# Reshaping a minibinder against the ATP synthase epsilon chain

A methionine, long, flexible and oily, sits on a loop of the ATP synthase epsilon chain from Desulfomonile tiedjei. It and the neighbouring strands formed the site for a 92-residue minibinder. All structures and binding effects described here were predicted by computation, and none should be read as an experimental result.

Target sequence: MSDKKFKVQVVTPSGVVLDREVEEIIAPGIMGEFGVLIGHTPMLTFIKPGIFSYLENDKFFKFAVGSGFCEVLKDAVSILVDAAAKAEDIDINEAKAELQALEQQLAQIDPAADPVALKAVSDKVKLAQVKVGLAS

Starting binder: DSIKYVNLFIDFDGNVVLEIFLRSGEWIYIDDEDDGEEQLSKLSSRRILRELYRVLKRLLREVEEEDIPPAIKRQYKRLIRKVLRKVERMLR

Co-folded model of the target and the binder:
């Protein structure tokens, strides 16, 4: 195995959706994308809805991911998110329909009355937008 | 050389850390326990320091807007502000 590879898992409430040895990941942090390579210092950081990518055999593979955490250990990375979808598994028409429905939900939420619901639906809108972008 | 990205994270000792990754492949880490002077001196030019200043100002706004635990948000903001003050002094 290459000295440049490390283990990566992507985990959702429904189970492990990725378990591979990879050369690099790129994940959506608070400030936008950040990267992890072999030898990265251990860390725990937040994930917001966006694109998760990994490099394997000179090719990047992509997931749409929701909110969660990235945990980096010596030779392993865990991406713990509330949702994940492989780019190749996204149906564009389904993603667009989902986005429209979520936008309607968002418009019906009074921000002052239910800020928790506003945040939850807003994060789902962001994830749906990512899915539409990846499927396009 | 330029800044590829920045990140805020918590190490396994509970320290808040600012991570700066340069396009040259260099990693710079600044945490709550130091003033960052040694780490920032590795930035070789005023151009990179000005870029870092702008990135940190944007990061401060992004952290303020994010829904993260208030105690962590305060720690992130304190670290960003500390580094900003140091960068400002270096640019004078």
């Amino acid at each position: 195995m290459s000295d440049k590879k490390f283990k990566v898992q992507v985990v959702t409430p429904s189970g492990v959706v990725l378990d591979r040895e990879v050369e690099e990941i790129i994940a959506p942090g608070i400030m936008g994308e950040f990267g992890v390579l072999i030898g990265h210092t251990p860390m725990l950081t937040f994930i917001k809805p966006g694109i998760f990518s990994y490099l394997e055999n000179d090719k990047f593979f992509k997931f749409a991911v929701g909110s969660g955490f990235c945990e980096v250990l010596k030779d392993a990375v865990s991406i713990l998110v509330d949702a994940a979808a492989k780019a190749e598994d996204i149906d564009i028409n389904e993603a667009k329909a989902e986005l429209q429905a979520l936008e309607q939900q968002l418009a019906q939420i009074d921000p002052a009355a239910d800020p928790v619901a506003l945040k939850a639906v807003s994060d789902k809108v962001k994830l749906a937008q990512v899915k539409v972008g990846l499927a396009s | 050389d330029s800044i590829k990205y920045v990140n805020l994270f918590i190490d396994f000792d509970g320290n808040v850390v600012l991570e700066i990754f340069l396009r040259s492949g260099e990693w710079i880490y600044i945490d709550d326990e130091d003033d960052g002077e040694e780490q920032l001196s590795k930035l070789s030019s005023r151009r990179i320091l000005r870029e870092l200043y702008r990135v940190l100002k944007r990061l401060l706004r992004e952290v303020e807007e994010e829904d993260i635990p208030p105690a962590i948000k305060r720690q992130y903001k304190r670290l960003i502000r500390k580094v900003l003050r140091k960068v400002e002094r270096m640019l004078r």

At the start, the binder's first strand made backbone hydrogen bonds to target Leu44 and Thr45. Its second and third strands reached target His40 and Thr41, while its second helix and the following loop covered target Ile30, Met31 and Phe46. Each design changed the baseline, meaning the best binder up to that point.

## Y29T/E62W

Y29T/E62W was expected to weaken the complex greatly. Binder Tyr29, on the third strand, had rested against target Thr41, while Glu62, on the second helix, had only grazed target Ile30, Met31 and Lys48. The variant could not be placed reliably. Threonine's shorter reach or tryptophan's bulk could each have been responsible.

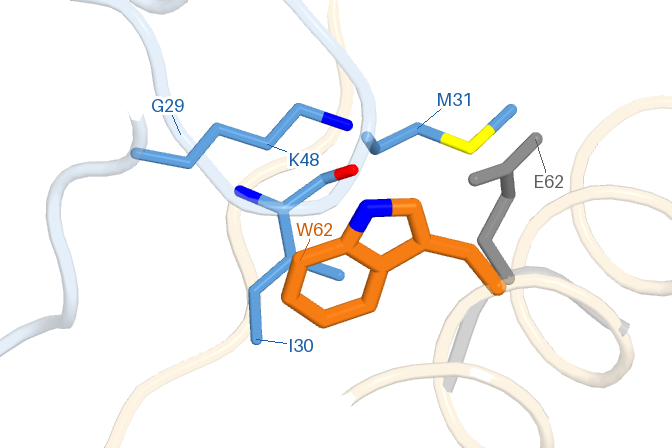
E62W laid onto the earlier pose near target Ile30, Met31 and Lys48, with the old side chain gray, the new one orange and target residues blue. Each close-up shows one of several predicted models, with close polar atoms joined by dashes; the text goes by what most predictions agree on, which may be fewer bonds.

## Y29D/Y76L

The Y29D/Y76L variant was predicted to bind far more weakly than the baseline. Binder Tyr29 had met target Thr41, and Tyr76, on the third helix, had met target Ile30. With both rings gone, no dependable arrangement emerged, and the two losses could not be separated.

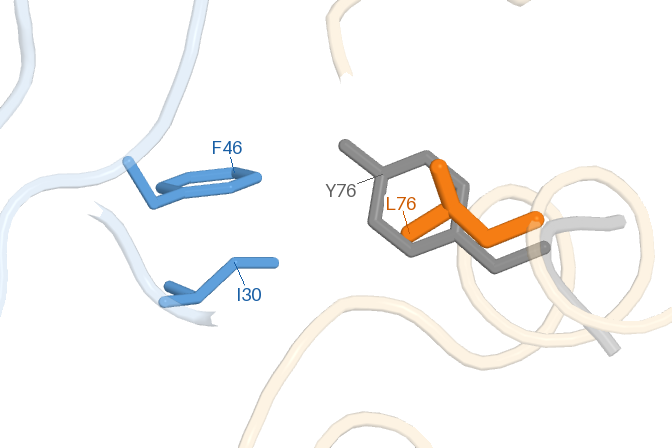
Y76L beside target Ile30 and Phe46.

## W27Y

For W27Y, the model gave severely impaired binding. Binder Trp27, on the third strand, had lain against target His40, and the variant's position was uncertain. Tyrosine offers a smaller aromatic face, which may have mattered in this background.

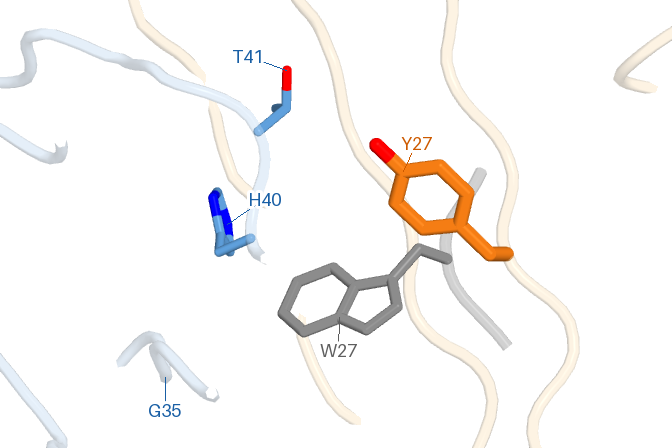
W27Y laid onto the earlier pose near target Gly35, His40 and Thr41.

## Y5W/F12L

The predicted effect of Y5W/F12L was stronger binding, and the pair entered the baseline. On the binder's first strand, Trp5 covered target Phe34 and Gly35 as tyrosine had, though without the hydrogen bond to the Gly35 backbone. In the following loop, Leu12 kept target Pro42 but gave up phenylalanine's contacts with Met43, Glu71 and Leu73. Tryptophan's broader ring may have helped, but neither change was tested alone.

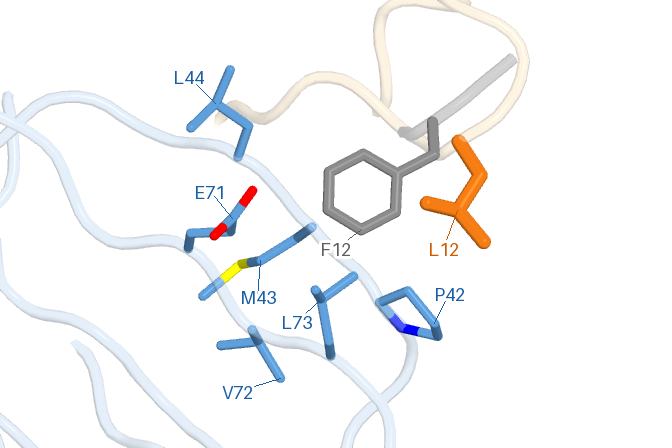
F12L with target Pro42, Met43, Glu71 and Leu73.

## L12E

Taken on its own, L12E appeared roughly neutral for predicted binding, so leucine stayed. Binder Glu12 still leaned on target Pro42. Glutamate's methylene groups could plausibly supply that contact while its charge remained in water.

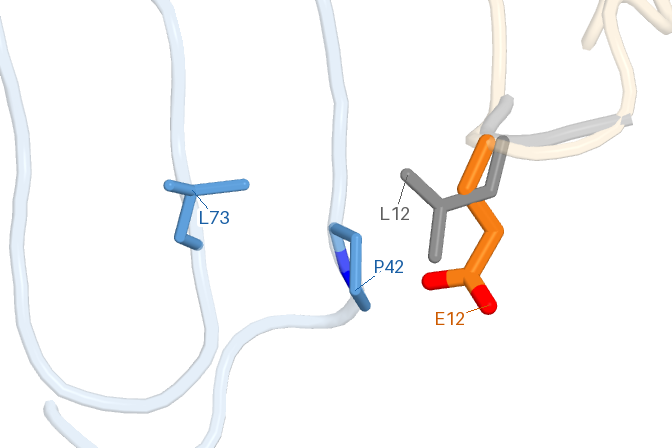
L12E near target Pro42 and Leu73.

## E19N

E19N was computed to be, in all likelihood, a much worse binder. Binder Glu19, on the second strand, had hydrogen-bonded to target His40, and the variant found no reliable placement. Asparagine is shorter and uncharged, so it may have been unable to hold the histidine.

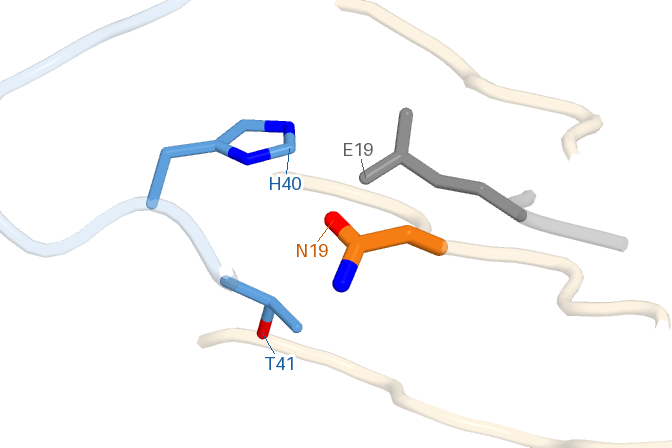
E19N near target His40 and Thr41.

## D11E/L12D

D11E/L12D was expected to weaken the complex. Binder position 11, on the first strand, only brushed target Pro42 before and after, while Asp12 lost leucine's steady contact with it. Since glutamate had been tolerated at 12, short reach seemed a likelier problem than charge, although D11E may have contributed.

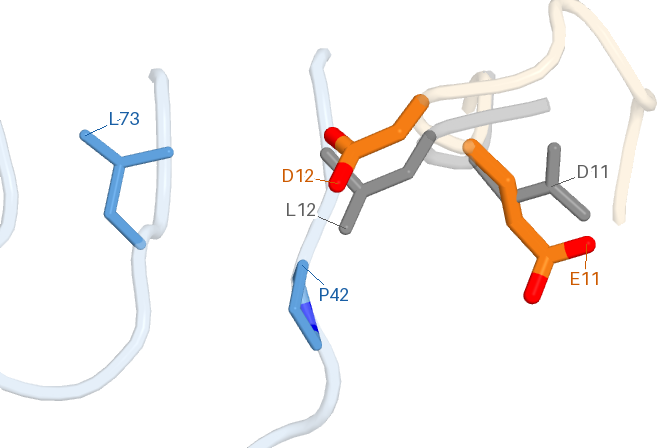
L12D and D11E near target Pro42 and Leu73.

## Y76L

The Y76L variant was a far weaker predicted binder than the baseline. Here binder Tyr76 had touched both target Ile30 and Phe46, and with leucine the complex was uncertain. This time the change stood alone, suggesting that a greasy side chain was insufficient without tyrosine's length or flat ring.

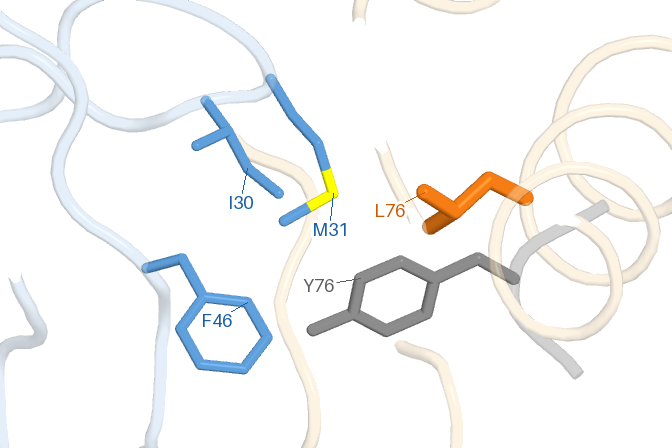
Y76L with target Ile30, Met31 and Phe46.

## L8S/Y29N

Model output for L8S/Y29N showed greatly impaired binding. Binder Leu8 had made a backbone hydrogen bond to target Thr45, and Tyr29 had rested on target Thr41. No trustworthy arrangement remained. Serine can make the same backbone bond, so lost hydrophobic bulk at either position was a more plausible cause.

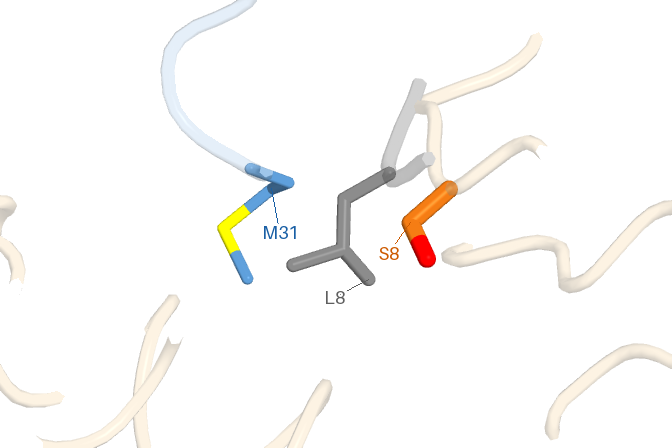
L8S near target Met31.

## F9A

The likely effect of F9A, as modelled, was stronger binding, and it joined the baseline. On the binder's first strand, Phe9 had touched target Thr41, Met43 and Thr45, whereas Ala9 kept only Met43. Elsewhere, binder Leu8, Glu62 and Val63 settled onto target Met31 as Arg58 left it. The ring may have been propping the partners apart, so that a methyl group allowed a better fit.

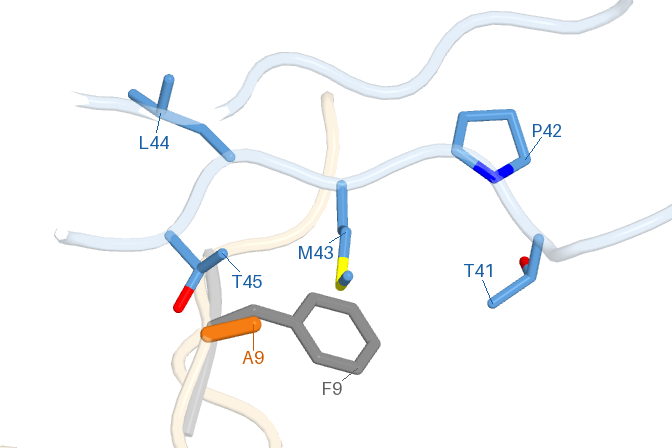
F9A facing target Thr41, Met43 and Thr45.

## L12V/V63N

L12V/V63N appeared to disfavor binding in the model. In this baseline, binder Leu12 reached target Pro42 and Leu73, but the shorter valine only skimmed Pro42. Asn63, on the second helix, still met target Met31, though with a polar amide. Binder Glu62 also lost Met31, and Glu66 lost a salt bridge to target Lys48. Either change could have loosened the fit.

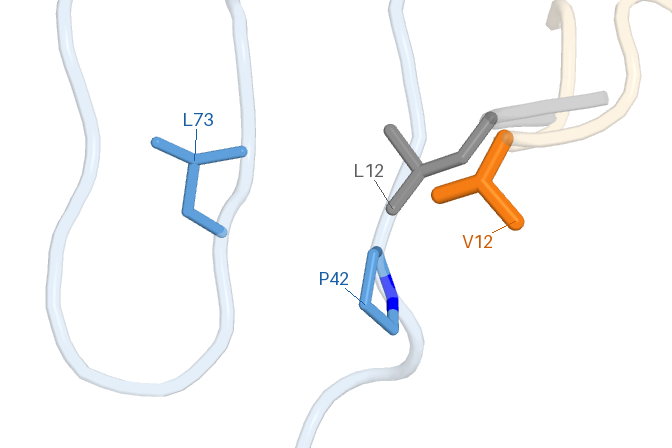
L12V near target Pro42 and Leu73.

## F21K

F21K probably made a worse binder, according to the prediction. Neither side chain at this position on the binder's second strand touched the target steadily, yet binder Glu62 lost target Met31 and Asp67 lost target Lys119. The effect was presumably indirect, perhaps through poorer packing within the binder.

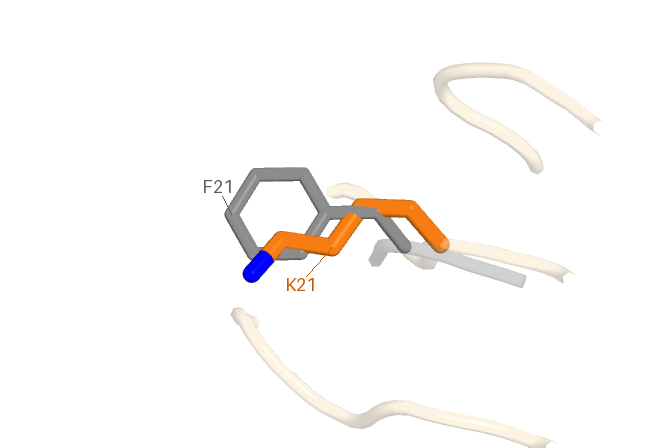
F21K, with no target residue close enough to be drawn.

## L8Q/I10M

L8Q/I10M was expected to weaken the complex severely. Binder Leu8 had lain on target Met31 and bonded through its backbone to Thr45, while Ile10 had paired with the backbone of target Leu44. The variant could not be positioned with confidence. Glutamine is polar, and methionine lacks isoleucine's strand-favoring branch, so either might have unsettled this pairing.

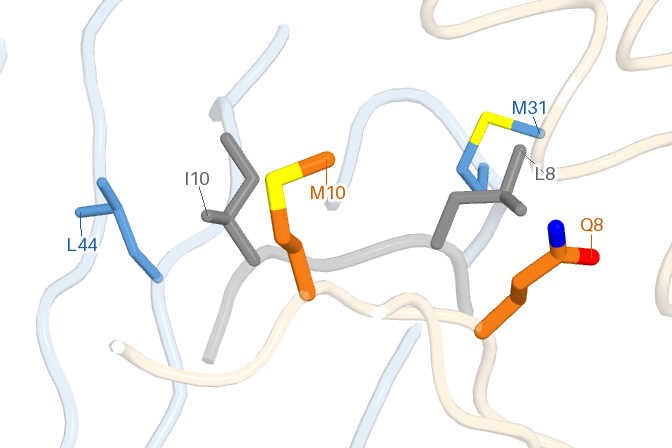
L8Q and I10M near target Met31 and Leu44.

## R58K/E66I

The R58K/E66I variant was predicted to bind more weakly than the baseline. Binder Arg58, on the second helix, had barely reached target Met31, and lysine made no lasting contact. In the following loop, Ile66 kept glutamate's contacts with target Ile30 and Met31 but could not form its salt bridge to Lys48. Binder Val63 also left Met31, and Pro69 left target Phe46. The missing charge was a plausible, though unisolated, cause.

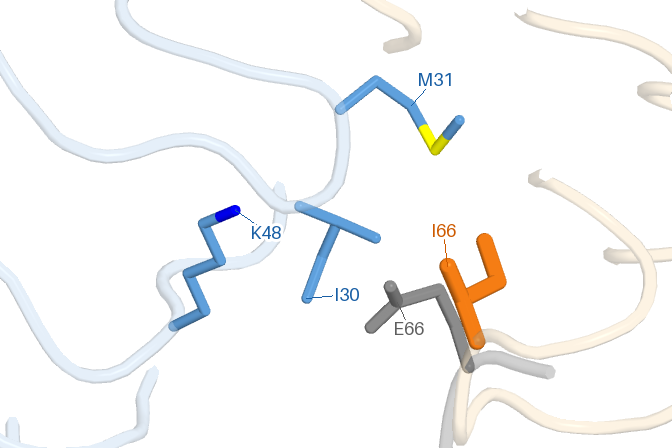
E66I with target Ile30, Met31 and Lys48.

## Q39S

For Q39S, the model gave impaired binding. Position 39, on the binder's first helix, had no steady contact with the target before or after, so the contacts did not explain the result. Serine's weaker preference for helices was one possibility.

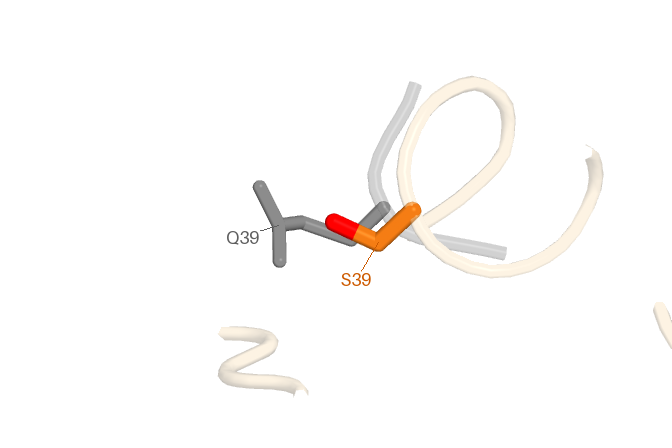
Q39S, with no target residue near enough to appear.

## W27Y/L59G

The predicted effect of W27Y/L59G was much stronger binding, and both changes entered the baseline. Binder Tyr27 only grazed target His40 and Thr41, and Gly59, on the second helix, nearly gave up leucine's contact with target Met31. Binder Val6 came onto Met31 as Glu62 and Val63 left it, and the Glu66 salt bridge moved from target Lys48 to Lys119.

Removing leucine may have made room for this rearrangement. However, L59G was never tested alone, and W27Y had fared badly in an earlier background, so the gain belonged to the pair.

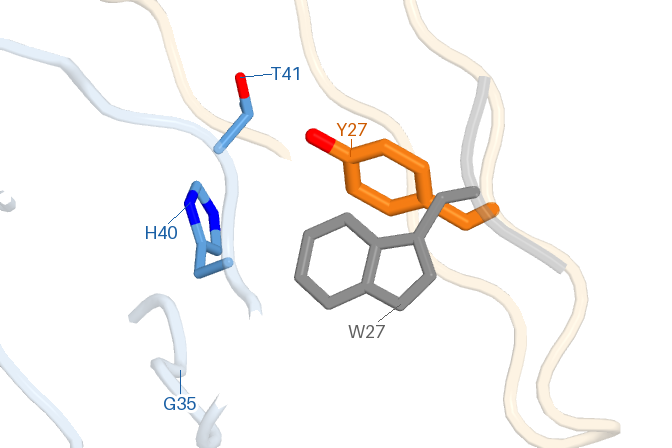
W27Y near target Gly35, His40 and Thr41.

## V6E/E65D

V6E/E65D appeared strongly to disfavor binding in the model. On the binder's first strand, Glu6 still touched target Met31, but brought a charge to that oily side chain. On the second helix, Asp65 lost glutamate's faint contact with target Lys119. Binder Glu66 lost its salt bridge to Lys119, and Glu19 lost a contact with target Met43. New contacts of binder Tyr27 with target His40 and Tyr76 with target Ile30 evidently did not compensate.

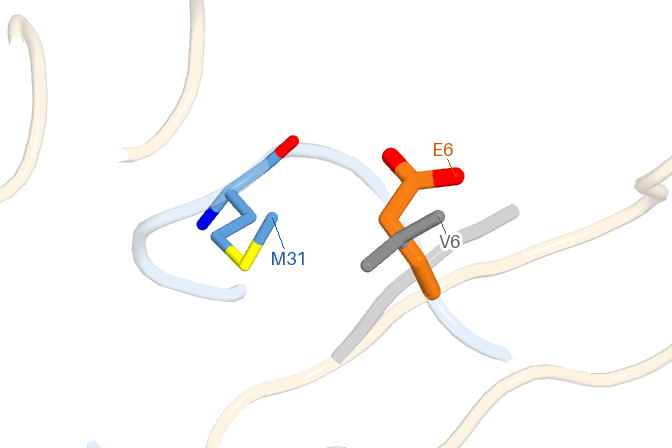
V6E beside target Met31.

## W5I/V63A

W5I/V63A was probably a far worse binder, the prediction indicated. Binder Trp5 had covered target Phe34 and Gly35, while Val63 had only skimmed target Ile30. No reliable complex emerged. Glycine leaves the backbone exposed to a flat ring, which isoleucine lacks, though V63A could also have contributed.

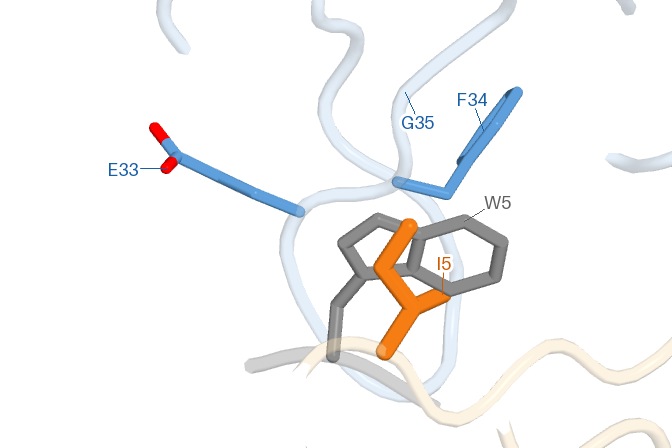
W5I near target Glu33, Phe34 and Gly35.

## L56K

L56K was expected to weaken the complex greatly. On the binder's second helix, Leu56 had scarcely touched target Met31, whereas lysine lay against it. The added contact brought no benefit, possibly because it put a charge into greasy surroundings or disturbed the binder's core.

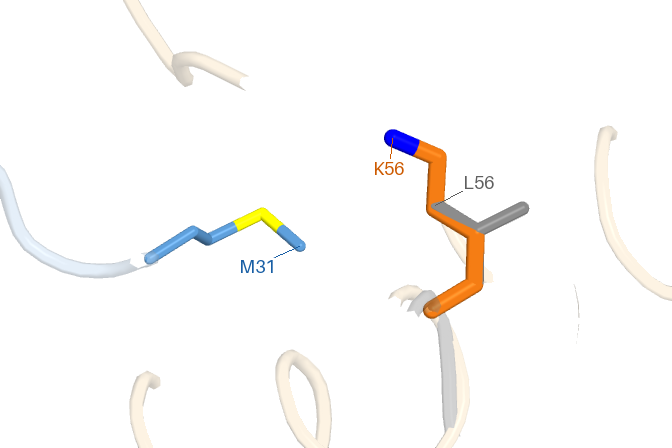
L56K beside target Met31.

## What the predictions favor

The best design came from the W27Y/L59G step and carried Y5W/F9A/F12L/W27Y/L59G. It was predicted to bind far better than the start, with a confidently modelled interface.

Final binder: DSIKWVNLAIDLDGNVVLEIFLRSGEYIYIDDEDDGEEQLSKLSSRRILRELYRVLKRGLREVEEEDIPPAIKRQYKRLIRKVLRKVERMLR

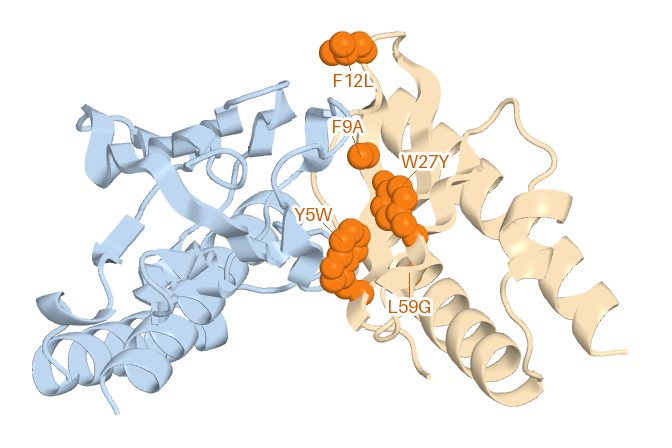
The final complex, with the target pale blue, the binder pale orange and side chains that differ from the start as orange spheres.

The predictions favored a first strand that paired with target Leu44 and Thr45 through binder Ile10 and Leu8. Along it, they preferred an aromatic at 5 over target Phe34 and Gly35, hydrophobic residues at 6 and 8 against target Met31, and a small residue at 9 facing target Met43. Binder position 12 seemed to need enough length to reach target Pro42.

Elsewhere on the binder, they favored Glu19 for target His40, Tyr76 near target Ile30 and Phe46, and Ile68 and Pro69 on Phe46. Tyr29 on target Thr41 and an acidic residue at 66 near a target lysine also looked worth keeping, although neither was changed alone. Tyr27 was favored only alongside Gly59.

The predictions argued against polar or charged replacements for the hydrophobic residues around target Met31, and against assuming that binder positions away from the interface, such as 21 and 39, were free to change.